Engineer: The target is a polymerase beta nucleotidyltransferase domain-containing protein from the Parcubacteria group: MFAEEMKLKIAEIAEKHGLDLVVLFGSSARGTHRAGSDIDIAVFSKHLADISLVAEEIASAIGRNDVEVADLSHASSYLMRAVAEDGIVLFESQNDFFEEWKIYARNVWFDTARLRARQKHALKSWARNYETKNA

The starting design is a 71-residue minibinder: QFSEKEMAILLIEEISELIEEYISDPEEKEELLDKVSDLARKANKADDEAAQKKYLDKLVAIYLKLERANQ

How does it sit?

Analyst: Binder helices 1 and 3 lie against the target helix carrying L123, W126, A127 and Y130. Helix 1 also reaches target Y78 and R81, while helix 2 pairs charges with target R30, R34 and D38. Every structure and effect on binding here comes from computation, not experiment.

Engineer: What do the swaps K53Y and V60F do?

Analyst: They are expected to reduce affinity sharply, leaving no reliable pose. In the parent, our best design so far, K53 hydrogen-bonds to target N134, and V60 nestles against target W126, A127 and Y130. Phenylalanine may be too bulky there, though either swap could be responsible.

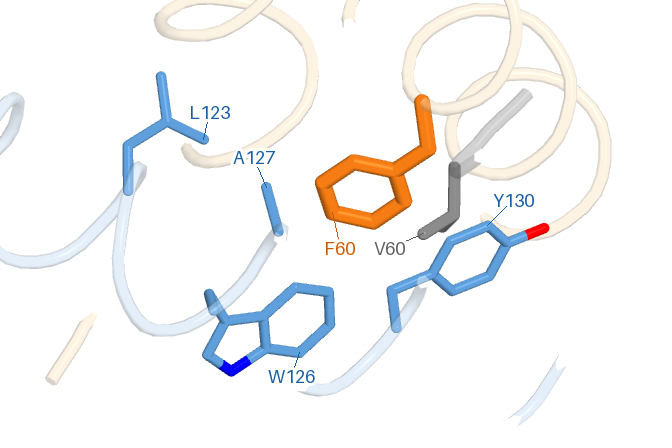
V60F beside target L123, W126, A127 and Y130, with the old side chain gray, the new one orange and target residues blue. Dashes in these pictures mark polar contacts in a single prediction; the text goes by what most predictions agree on, which may be fewer bonds.

Engineer: And D57S with R68M?

Analyst: Affinity is expected to stay about level, so the parent stays. Serine loses D57's hydrogen bond to target Y130. Methionine gives up a salt bridge to target E131 but removes a positive charge near target R128, so losses and gains may cancel.

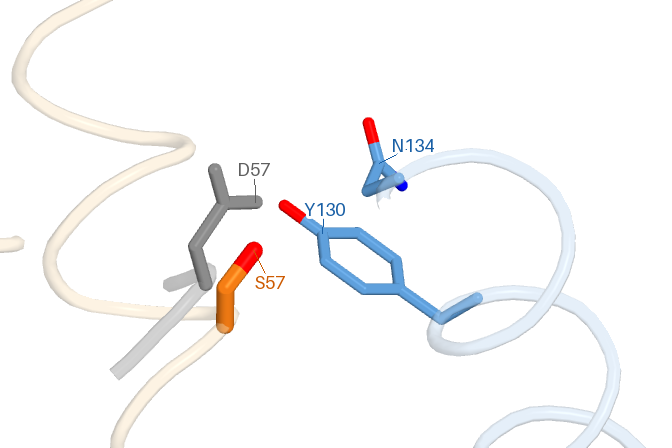
D57S beside target Y130 and N134.

Engineer: What about V60E, Y63E and R68F?

Analyst: This design is expected to reduce affinity greatly, and its placement is uncertain. V60 and Y63 cover the target's largely nonpolar stretch from L123 to Y130, where burying two carboxylates is probably costly.

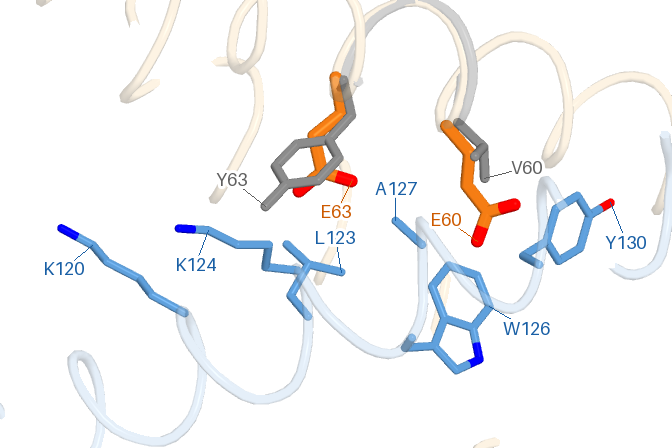
Y63E and V60E, overlaid on the parent's pose, near target L123, K124, W126, A127 and Y130.

Engineer: How do E20K and R41K fare?

Analyst: They are expected to enhance affinity, and this design becomes the parent. E20 only grazes target R30, whereas K20 forms a salt bridge with target E85. K41 keeps the bridge to target D38 and adds packing. The new charge pair plausibly helps, but neither swap appears alone.

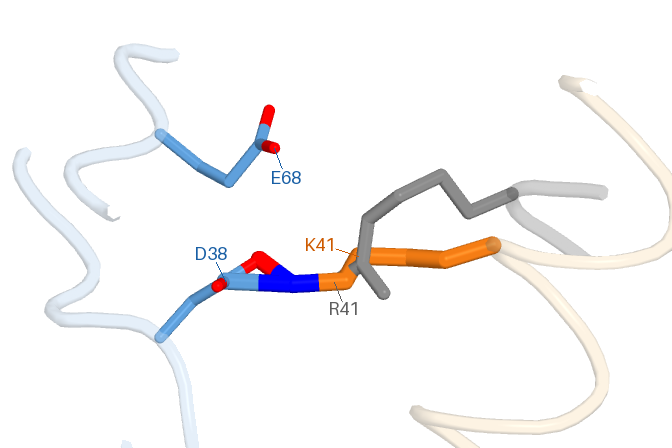
R41K beside target D38 and E68.

Engineer: What happens with E4N and E13A?

Analyst: The pair is expected to reduce affinity and is dropped. N4 still hydrogen-bonds to target W126 but no longer rests against it. A13 still touches target Y78 but cannot make E13's hydrogen bond to target S76.

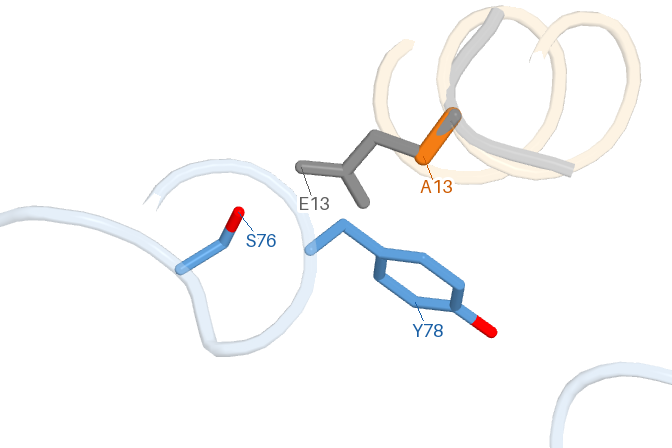
E13A beside target S76 and Y78.

Engineer: And E4Q, L33R and Y63F?

Analyst: Together they are expected to enhance affinity, so all three carry into a new parent. F63 keeps tyrosine's contacts with target L123, K124 and A127, perhaps sparing a hydroxyl from burial. R33 lies against target R30, which leucine hardly reaches, despite their like charges. Q4 lets go of target W126, suggesting that contact is dispensable. The contacts don't single out a cause.

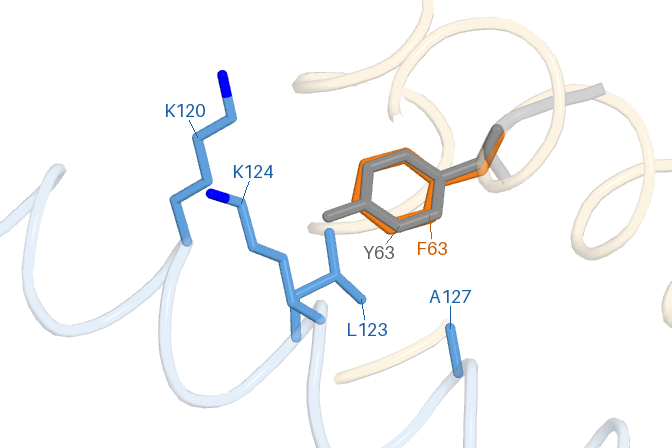
Y63F beside target K120, L123, K124 and A127.

Engineer: What comes of E13F, E14V and K45R?

Analyst: They are expected to reduce affinity steeply. F13 loses the hydrogen bond to target S76, and V14 loses the one to target Y78, along with contact to target K120. R45 gains a salt bridge to target E68, but the parent stands.

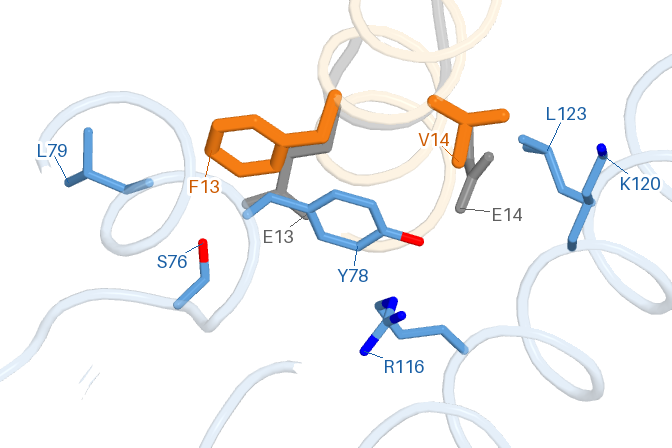
E14V and E13F near target S76, Y78, K120 and L123.

Engineer: How about L10A, K20F and E30Q?

Analyst: These are expected to reduce affinity substantially. Of L10's contacts with target Y78, Q119 and L123, alanine keeps only L123. Neutral F20 and Q30 forfeit salt bridges to target E85 and R30, respectively. New bridges from binder E17 and R33 apparently don't compensate.

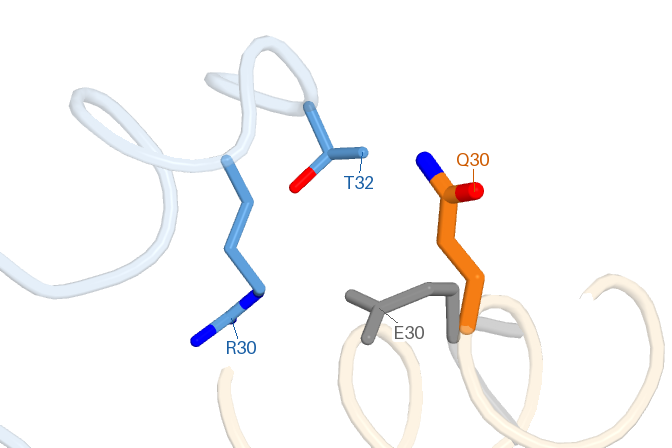
E30Q beside target R30 and T32, with the parent overlaid on the new pose.

Engineer: What if E13F and E14V come without K45R?

Analyst: They are still expected to reduce affinity heavily, so that loss doesn't require K45R. Both positions keep their packing partners but lose their hydrogen bonds, suggesting that nonpolar contact alone is insufficient around target S76 and Y78.

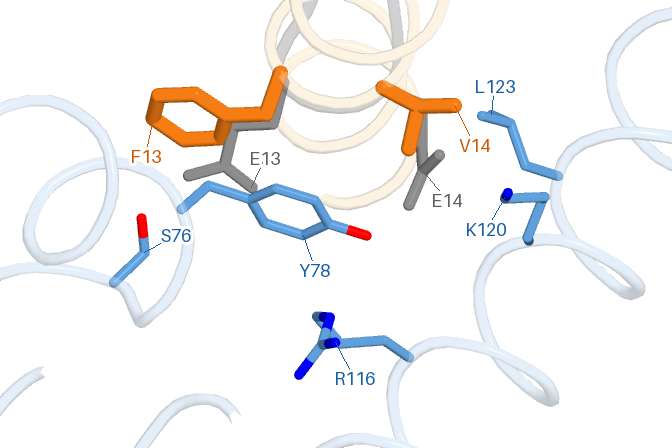
E14V and E13F near target S76, Y78, R116, K120 and L123.

Engineer: And E17K with R68T?

Analyst: That design is expected to reduce affinity severely, with no trustworthy pose. In the parent, E17 pairs with target R81, which would likely repel lysine. R68 bridges to target E131, but an earlier design tolerates losing that link, making E17K the likelier cause.

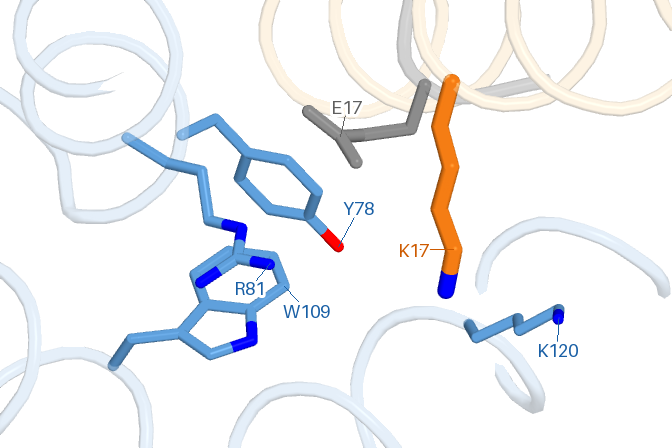
E17K near target Y78, R81, W109 and K120.

Engineer: What do F2D and K20Q do?

Analyst: They are expected to reduce affinity by a wide margin. D2 abandons phenylalanine's contact with target A122, and binder M7 loses A122 too. Q20 reaches target E85 with a hydrogen bond instead of a salt bridge. Either loss could matter.

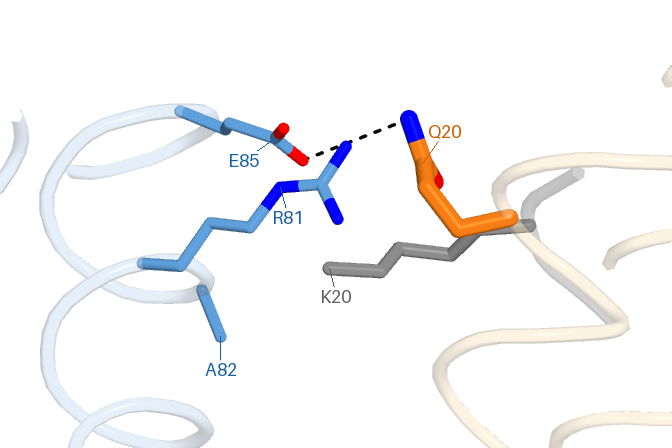
K20Q beside target R81, A82 and E85.

Engineer: What about E13V, K53L and L64Q?

Analyst: The trio is expected to reduce affinity drastically, and no clear pose emerges. V13 and L53 cannot make the parent's hydrogen bonds to target S76 and N134, and Q64 puts a polar group where leucine covers target A127.

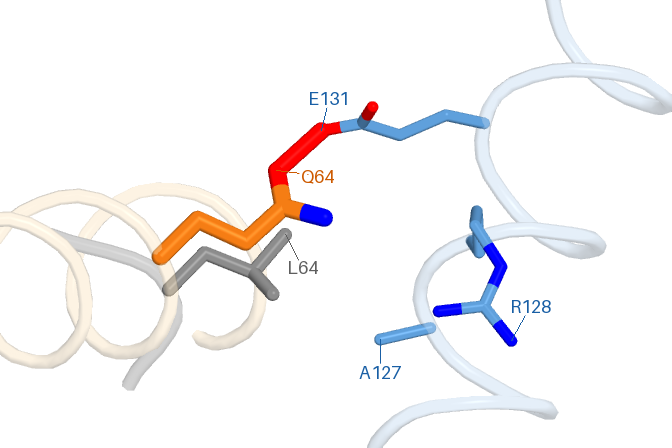
L64Q beside target A127, R128 and E131.

Engineer: And E30R, R33K and F63M?

Analyst: They are expected to reduce affinity greatly, with the binder's position unresolved. Binder E30 pairs with target R30 and hydrogen-bonds to target T32. Reversing its charge, with binder position 33 still positive, probably crowds like charges. Methionine also removes the ring lying on target L123.

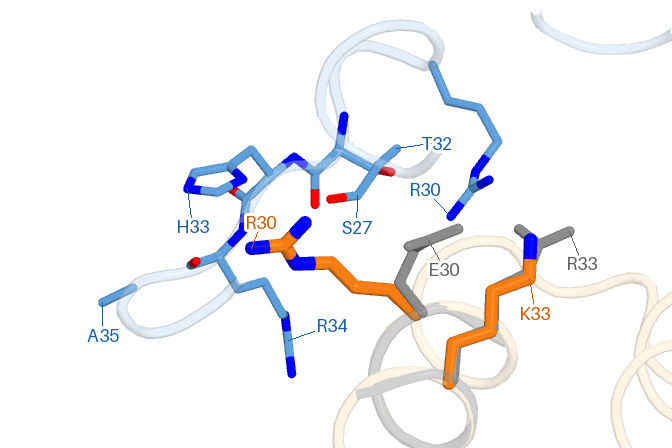
E30R and R33K, overlaid on the parent's pose, near target S27, R30, T32 and R34.

Engineer: How does M7I with E13F fare?

Analyst: It is expected to reduce affinity sharply. M7 spans target A122, L123 and W126, while the shorter, branched isoleucine reaches only W126. F13 gains target W109 but loses S76, and binder E14 and E17 come away from target Y78.

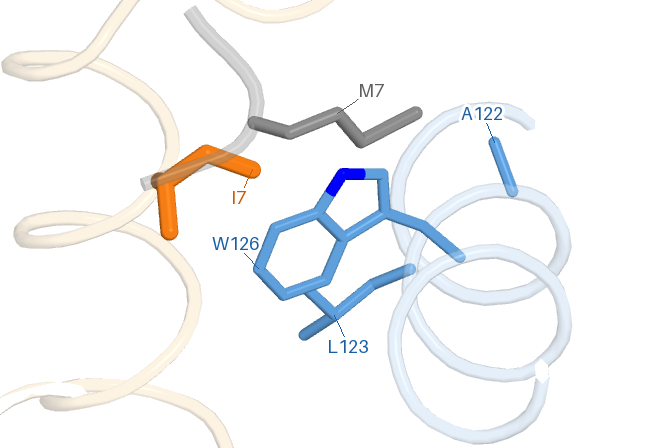
M7I beside target A122, L123 and W126.

Engineer: And E13F with E17L?

Analyst: This pair is expected to reduce affinity, though less than the other E13F designs. L17 keeps contact with target Y78 and W109 but loses the bridge to R81, and F13 again lacks the bond to target S76.

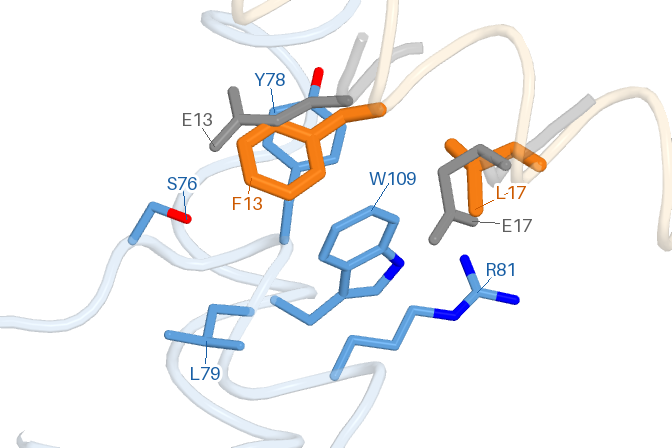
E17L and E13F near target S76, Y78, R81 and W109.

Engineer: What happens with L10R, L56A and F63I?

Analyst: They are expected to reduce affinity profoundly, leaving no dependable pose. Arginine brings charge where L10 meets target Y78 and L123. Alanine shrinks the side chain covering target W126 and Y130, and isoleucine replaces the ring over target L123 and A127. All three could loosen the nonpolar center.

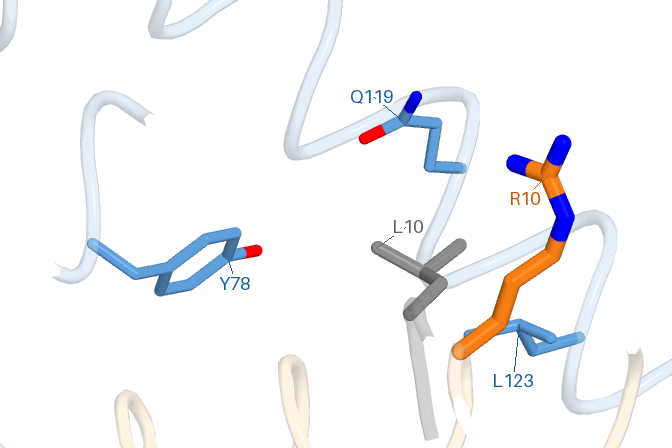
L10R beside target Y78, Q119 and L123.

Engineer: And F2V, L11Y and F63Y?

Analyst: The combination is expected to reduce affinity, so it isn't kept. Y11 hydrogen-bonds to the target backbone at L123 and A127, and Y63 does so at K124. Yet V2 leaves target A122, Y63 leaves L123, and binder M7 loses both. The added bonds may come at the expense of close packing.

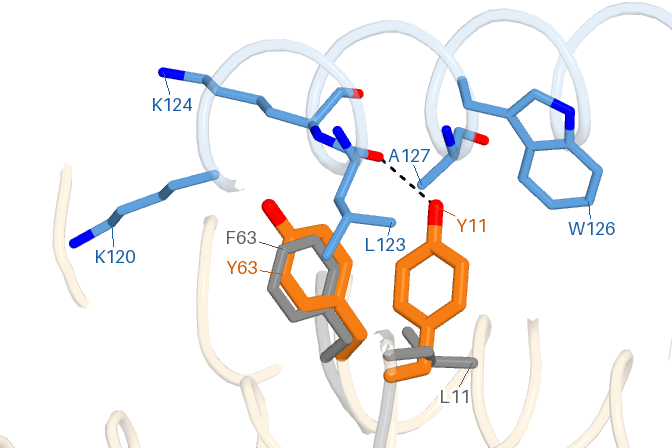
F63Y and L11Y near target K120, L123, K124, W126 and A127.

Engineer: Which design is best overall?

Analyst: The one carrying E4Q, E20K, L33R, R41K and Y63F. Its modelled interface is confident, and it is expected to enhance affinity greatly over the start: QFSQKEMAILLIEEISELIKEYISDPEEKEELRDKVSDLAKKANKADDEAAQKKYLDKLVAIFLKLERANQ

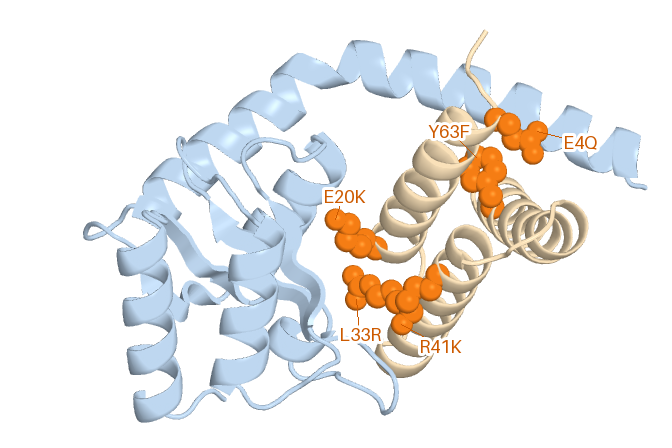
The final complex, with the target pale blue, the binder pale orange and side chains that differ from the start as orange spheres.

Engineer: So what does this target want?

Analyst: The predictions favor a close-fitting nonpolar center, with binder F2, M7, L10, L11, L56, V60, F63 and L64 covering the target helix from A122 to Y130. Around it they favor binder glutamates at 13 and 14 to hydrogen-bond with target S76 and Y78, and at 17 and 30 to pair with target R81 and R30. Binder lysines at 20 and 41 suit target E85 and D38, while positions 4, 57 and 68 look more forgiving.

Because the swaps come in groups, these preferences are inferences. The predictions argue against charging or shrinking the center, adding bulk at binder position 60, and making those four glutamates neutral or positive.